# Minibinder design against an AbiEii/AbiGii family nucleotidyl transferase

The target was a nucleotidyl transferase AbiEii/AbiGii toxin family protein from an Actinomycetes bacterium.

Target sequence: MARQRTQPRFDPYGTLAALERERVTYIVIGAFARVIHGADEITRGIDLTPSTREENLRRLDLALEAINANRPDGREPSLQTTDFDAERVVEVSSDFGEVKIVPYPEGTRGYDDLRRAVTREPIGHGLRPSIASPGDLARMLSALGRERDIPKLLAMRRLIELDRGWTIER

Starting binder: DEEEEEAIKDLRELKKDFEKDKKKSKKEVEEEVEKVASKYSPEDANIAINFMLIFARKVNPELLDEL

Modelled complex:
Amino acid sequence: MARQRTQPRFDPYGTLAALERERVTYIVIGAFARVIHGADEITRGIDLTPSTREENLRRLDLALEAINANRPDGREPSLQTTDFDAERVVEVSSDFGEVKIVPYPEGTRGYDDLRRAVTREPIGHGLRPSIASPGDLARMLSALGRERDIPKLLAMRRLIELDRGWTIER
Amino acid sequence: DEEEEEAIKDLRELKKDFEKDKKKSKKEVEEEVEKVASKYSPEDANIAINFMLIFARKVNPELLDEL
């Protein structure tokens, strides 16, 4: 009986399904994107770079409302009216875990920059989210310049090598 | 977190097994994932299961339709 009204668990499938239902234009970045590419990480949140077009931010607000996403002070997200120059990362808590909206990740020019190398990765449940490339994920980690990210950078470089399949010699 | 570090080690080991045998059936994958996850709290087990299944589907796309 101790699990009655348990805390929200991290379930990226719930978040991604809501984004797809509302036809939000987004790219998954950060740790969960690295996990989808095969990195040995665990995360309890999902980071997103949306297109910042007004219509898309309206759709994103609807998707976040559908999963009961709230800002740290308990208010609903209002991405349509957010000044992203002042608030570089919008973090919300939802029924499916933490969600970070990062319109302009470090080292990038945002959605239009990242979309050039995006892949649609099947992850089950009929979902094929748009995922930033391993190269762009490494670029974002490098731009952050944190010493603790070095193992993550090395892991992404290795995944790039394995994905190319250029193991020609015997 | 010691439990998180142990889960990462288990994930890494299971991923190596999936890479060595990319044609495991749905039942085989589910049994191996559940066996590994059974040692964790319900919340941590759920997270670990999701990540292990993402990788299993990646190495064997036939599993994408077997939800």

All structures, and all verdicts on whether a change helped, hurt or maintained binding, were computed rather than measured.

## Along helix 1

Round 1 made the change A7L in helix 1 of the starting binder, where the alanine only grazed target I42. This was predicted to be strongly advantageous. The leucine packed against I42, as did binder I47, while binder E4 gained a salt bridge to target R44 and binder N46 a hydrogen bond to the backbone of target F10. The larger aliphatic side chain probably filled space beside I42 that a methyl group left open. The A7L design became the template, the basis for further changes.

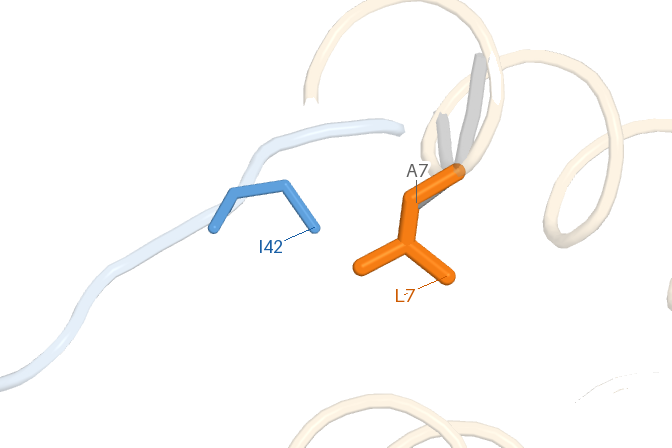
A7L beside target I42, with the old side chain in gray, the new one in orange and target residues in blue. Throughout, dashed lines are the polar contacts of just the one model drawn; the text goes by what most predictions agree on, which may be fewer bonds.

In round 2, E19L replaced a helix 1 glutamate that had no persistent contact with the target. The change was predicted to be tolerated, with no real gain, and was not kept. Leucine did not engage the target either, which may explain the indifference. Elsewhere, binder I54 and K58 came to rest against target I36 and H37, respectively.

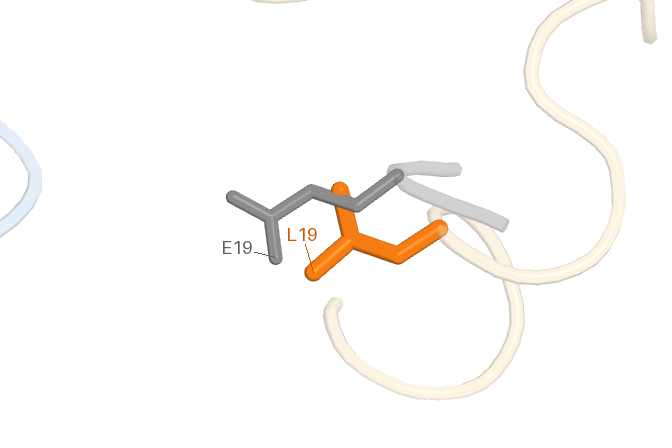
E19L, with no target residue near enough to be drawn.

## Helix 3 opposite target Q7–Y13 and R44

Round 3 tested E43N at a helix 3 glutamate that lightly brushed target Q7 in the template. Predicted binding stayed about level, so the change counted as tolerated and the template stood. The asparagine made only a marginal contact with target R9, suggesting that neither the length nor the charge of glutamate was needed here.

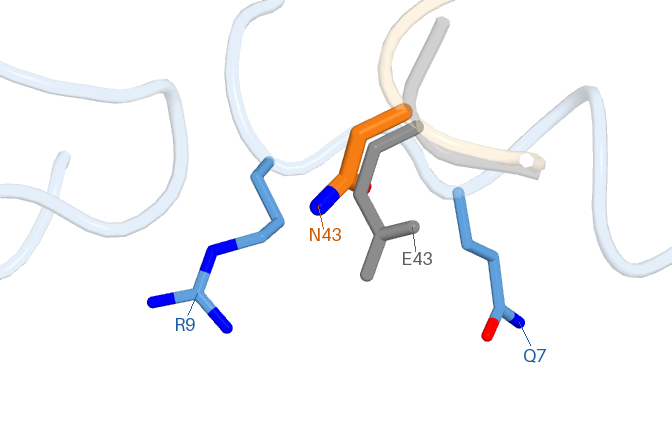
E43N with target Q7 and R9.

Binder N50 lay in loose contact with target F10, D11, P12 and Y13, and round 4 changed it with N50W. The prediction was that this would be severely damaging, and it was dropped. Tryptophan hydrogen-bonded to the F10 backbone and packed against D11, P12 and Y13. Binder I54 also reached Y13, and the backbone of binder L67 formed a hydrogen bond with target H125. These added contacts did not explain the loss, although the rigid indole may have been too bulky to fit without strain.

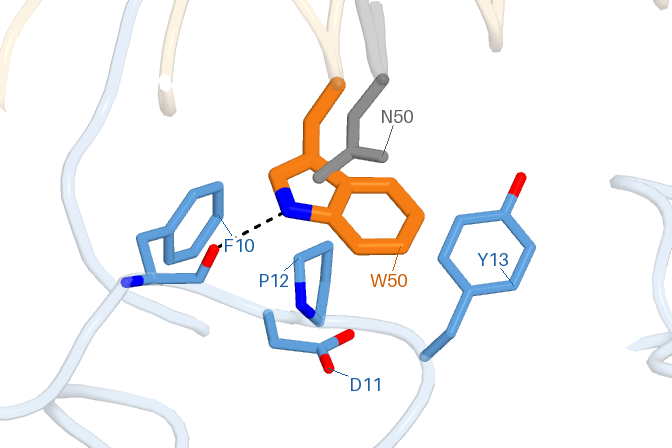
N50W with target F10, D11, P12 and Y13.

Round 5 introduced D44Q at an aspartate that formed a salt bridge with target R44. It was predicted to be tolerated, leaving the template as it was. The glutamine only skimmed R44, while binder E43 now packed against that arginine. The salt bridge seemed dispensable, perhaps because other acidic binder residues lay close by.

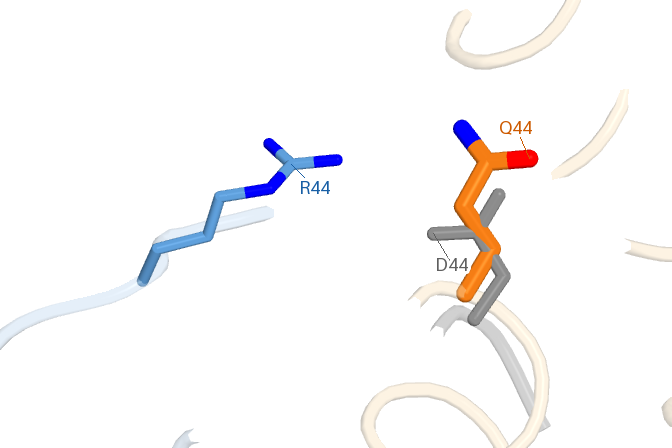
D44Q with target R44.

## Around target I42, I123 and F32

Round 6 made L11E in helix 1, where the leucine had just a glancing contact with target I42. This was predicted to be highly damaging and was not carried forward. The variant could not be placed reliably on the target, so its contacts were unknown. One possibility is that the carboxylate disturbed nonpolar packing that held helix 1 in position.

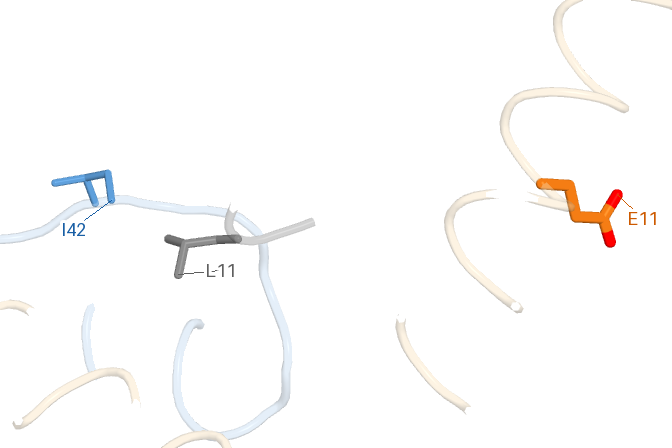
L11E with target I42, the variant superimposed on the earlier design's pose.

The change in round 7 was R57H. This helix 3 arginine hydrogen-bonded to target Y13 and to the backbone of target I123, and lay against target G124. Histidine was predicted to be very damaging, so arginine stayed. The new ring packed against target P122 and hydrogen-bonded to its backbone, but binder L64 lost its contact with P122, and binder K15 its hydrogen bond to the backbone of target G38. Histidine probably lacked the reach to bridge Y13 and I123 as arginine had.

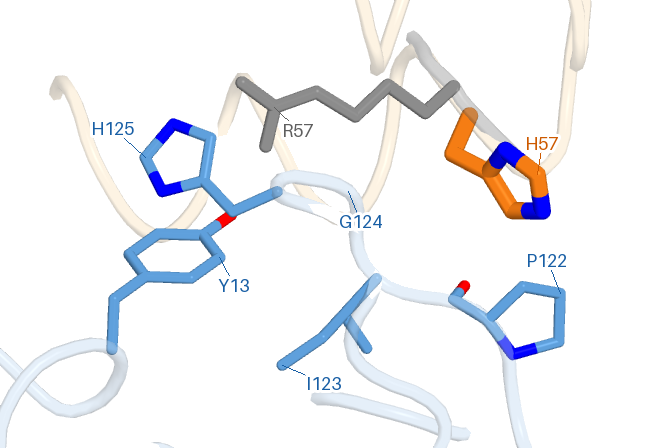
R57H with target Y13 and the loop from P122 to H125.

Round 8 tried I54W at a helix 3 isoleucine nestled against target F32 and I123. A strongly damaging effect was predicted, and the change was discarded. The binder shifted on the target, leaving the tryptophan against target G38. Binder N46, I49 and N50 picked up packing with target F10, P12 and V35, respectively, but binder K15 lost its hydrogen bonds to the backbone of target G38 and A39, and binder I47 left target R44. The space beside F32 was probably too small for an indole.

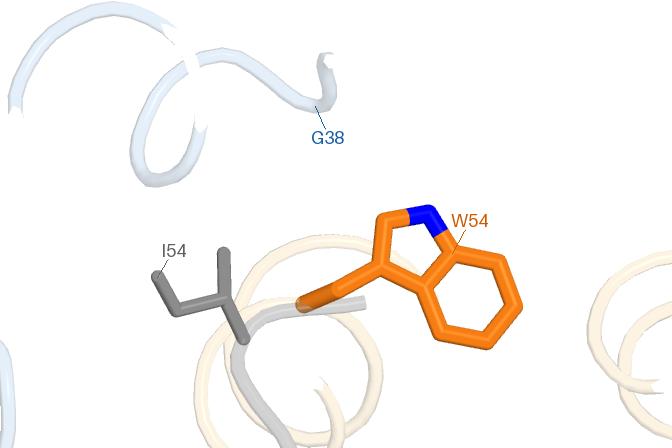
I54W with target G38, the old binder superimposed on the new pose.

## The binding face of helix 3

In round 9, D44E lengthened the aspartate paired with target R44 by a methylene group. The change was predicted to be tolerated but no better, and the template kept aspartate. Glutamate preserved the salt bridge. Together with D44Q, this suggested that the position was insensitive to modest differences in length or charge.

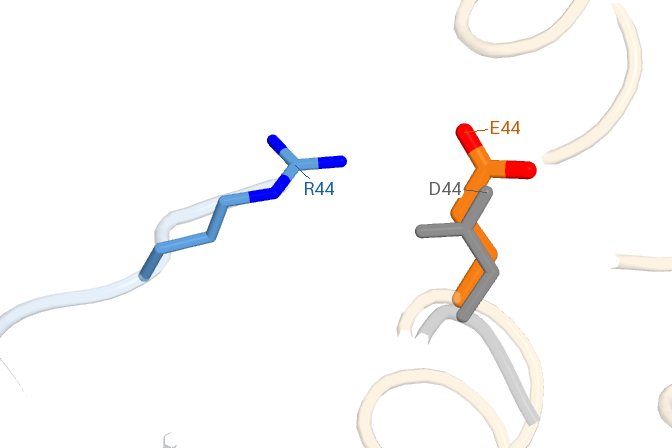
D44E with target R44.

Round 10 applied K58Y to a lysine at the fringe of target I36 and H37. It was predicted to be severely damaging and was set aside. The tyrosine packed against target W166 and the binding pose moved, breaking the hydrogen bond from binder K15 to the backbone of target A39 and parting binder L64 from target P122. Accommodating the ring may have drawn the binder away from more useful contacts.

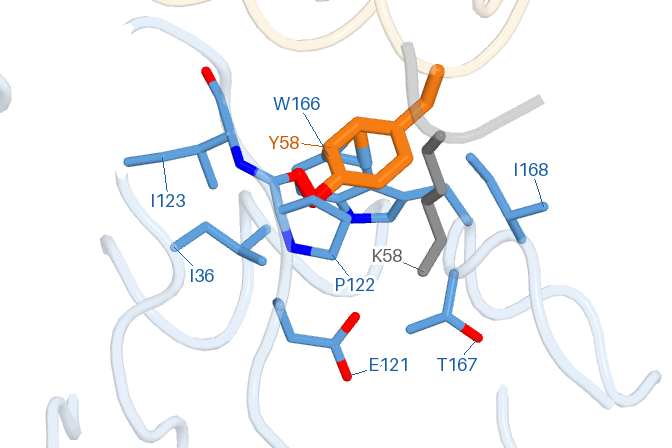
K58Y with target I36, E121 to I123 and W166 to I168.

Binder F51 sat among target F10, F32, V35, I42 and T43 when round 11 tested F51I. The smaller residue was predicted to be tolerated, with little difference either way, so the template retained phenylalanine. Isoleucine held on to V35 and I42. Binder I47 and N50 now packed against F10, and binder L64 against target I123, although binder I8 and I47 left I42 and binder R57 left target G124. Neighbours apparently could compensate for a smaller hydrophobic side chain.

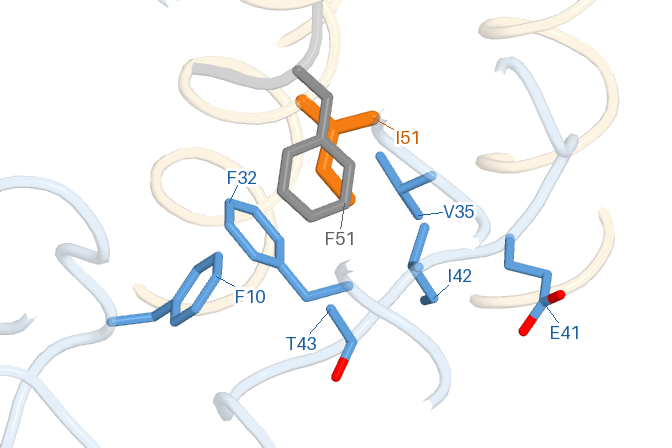
F51I with target F10, F32, V35 and E41 to T43.

Round 12 made N50M at the asparagine that loosely bordered the target stretch from F10 to Y13. Methionine was predicted to be advantageous, and it joined A7L in the template. It packed against target F10, P12 and Y13. A flexible, unbranched nonpolar chain could plausibly mould itself to these rings, whereas asparagine was short and polar and tryptophan large and stiff.

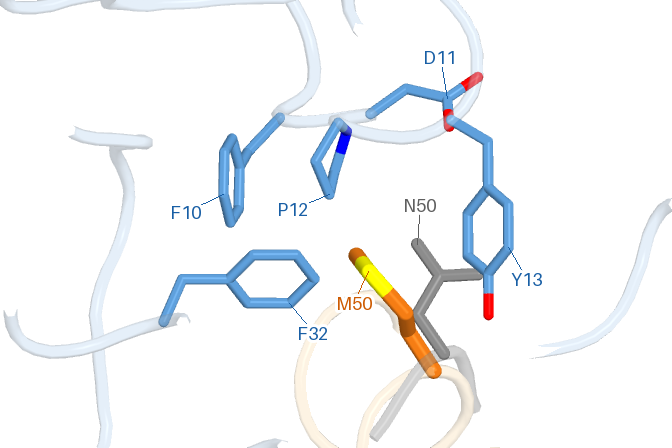
N50M with target F10 to Y13 and F32.

On the new template, round 13 introduced F51K at the phenylalanine surrounded by target F10, F32, V35, I42 and T43. This was predicted to be highly damaging and was rejected. No dependable model of the complex emerged. Since isoleucine had been accepted here, the likely problem was burying a charge in a mostly nonpolar patch, more than losing the aromatic ring.

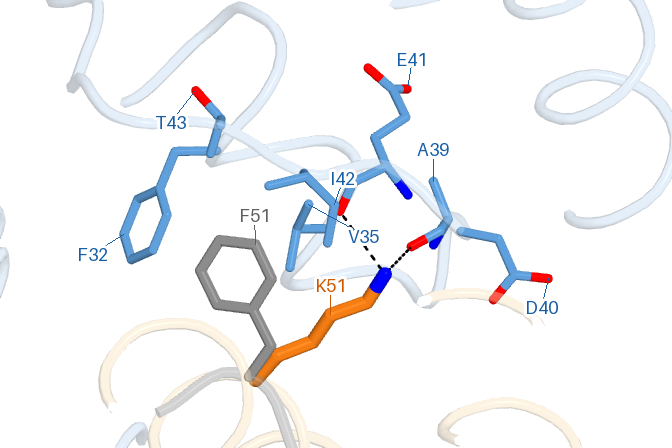
F51K with target F32, V35 and the loop from A39 to T43.

Round 14 tested K58I, where the lysine made faint contact with target I36, H37 and E121. The computed effect was strongly damaging, and lysine remained. Isoleucine packed against I36, while binder I47, M50 and I54 gained contacts with target F10, D11 and Y13, respectively. However, binder I8 came away from target D40, M50 from F10, and binder K15 from the backbone of target A39. Both replacements of K58 cost that K15 hydrogen bond, hinting that a more hydrophobic residue here altered how the binder sat.

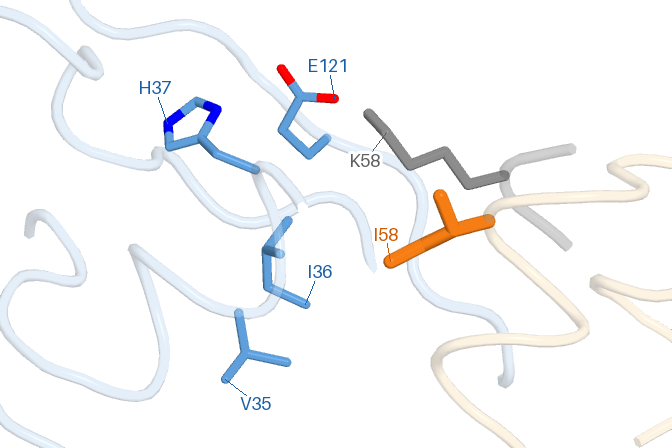
K58I with target V35, I36, H37 and E121.

## The target's P122 and I42–R44 loops

In round 15, L64M replaced the helix 4 leucine resting on target P122. The change was predicted to be damaging and was not adopted. Methionine still touched P122, and binder I54 gained packing with target I36 and I123. Binder N46, though, lost its packing with target R9 and its hydrogen bond to the backbone of target F10, and binder M50 also left F10. The cost may therefore have arisen elsewhere in the interface.

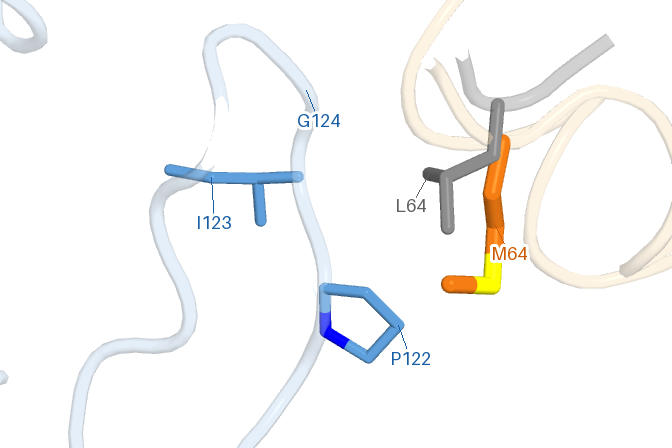
L64M with target P122, I123 and G124.

Round 16 made E43A at a glutamate that, in this template, formed a salt bridge with target R44. Alanine was predicted to be tolerated, roughly matching the template without replacing it. It had no lasting contact with the target. As with E43N, the side chain appeared to matter little, possibly because binder E4 and D44 were also available to pair with R44.

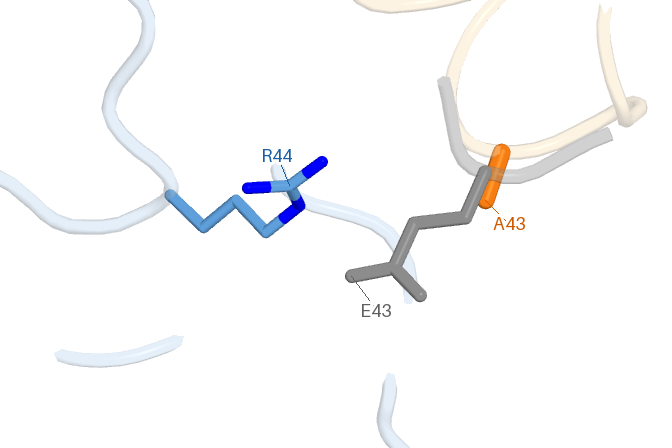
E43A with target R44.

Round 17 tried L11N at the leucine that just reached target I42. It was predicted to be very damaging, so leucine was retained. The asparagine made no consistent target contact, and losing so slight a touch hardly explained the result. With both polar replacements faring badly, L11 probably supported the binder's own hydrophobic packing.

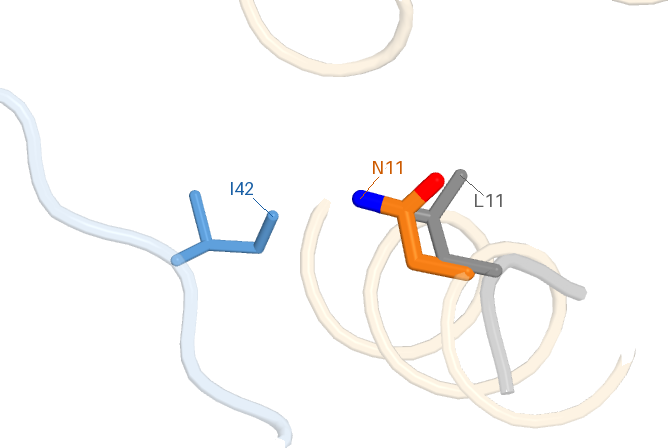
L11N with target I42.

The change in round 18 was I47M, at a helix 3 isoleucine lying against target I42 and R44. Predicted to be damaging, it was left out. Methionine kept only the I42 contact. Binder I54 gained packing with target I123, but binder N46 lost its packing with target R9 and its hydrogen bond to the target F10 backbone, and binder R57 no longer bonded to target Y13. The compact, branched isoleucine may have seated helix 3 more precisely.

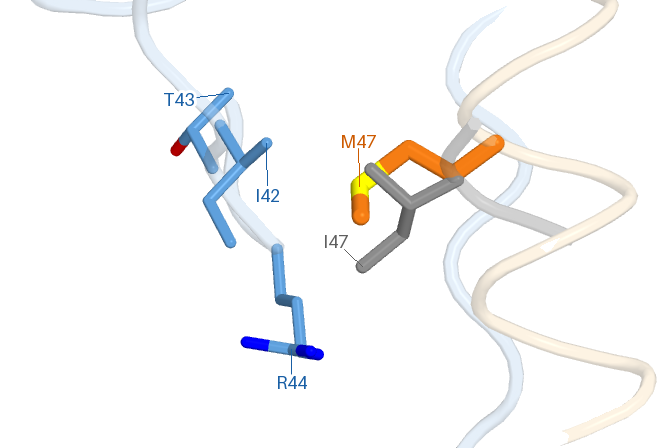
I47M with target I42, T43 and R44.

## The whole interface

The best design carried A7L and N50M. It was predicted to bind far better than the starting binder, and its interface was modelled with confidence.

Final binder: DEEEEELIKDLRELKKDFEKDKKKSKKEVEEEVEKVASKYSPEDANIAIMFMLIFARKVNPELLDEL

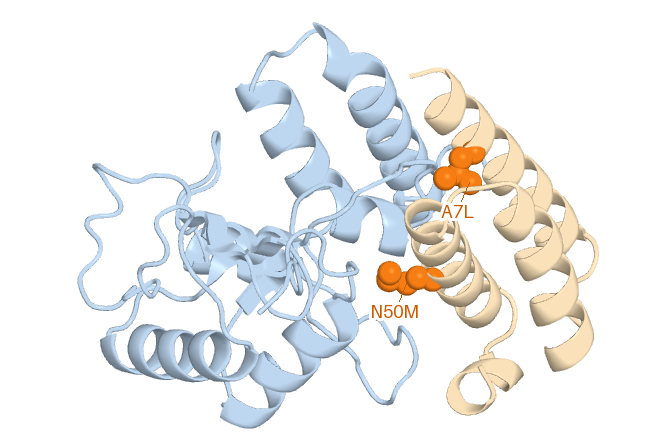
The final complex, with the target in pale blue, the binder in pale orange and side chains that differ from the start as orange spheres.

The predictions favored a closely fitted hydrophobic centre. Binder L7, I8 and I47 covered target I42, binder F51 and I54 met the patch around target F32, and binder M50 lay across target F10, P12 and Y13. Leucine was preferred to alanine at binder position 7, flexible methionine suited 50, and isoleucine suited 47 and 54. Position 51 accepted either phenylalanine or isoleucine. Leucine was favored at 64, against target P122, and at 11, despite its minimal target contact.

Around this centre, the favored design used polar side chains that often reached the target's backbone. Binder K15 bonded to target G38 and A39, binder N46 to target R9 and F10, and the long binder R57 to target Y13 and I123. Binder R12 and K15 paired with target D40. Of these binder residues, only R57 was varied. The salt bridges from binder E43 and D44 to target R44 appeared individually dispensable, and position 19 also accepted a change.

The predictions argued against polar residues at binder position 11, lysine at 51, tryptophan at 50 or 54, histidine at 57, tyrosine or isoleucine in place of K58, and methionine at 47 or 64. They favored medium-sized nonpolar side chains at the loosely packed positions 7 and 50, where these fitted with the surrounding hydrogen bonds intact.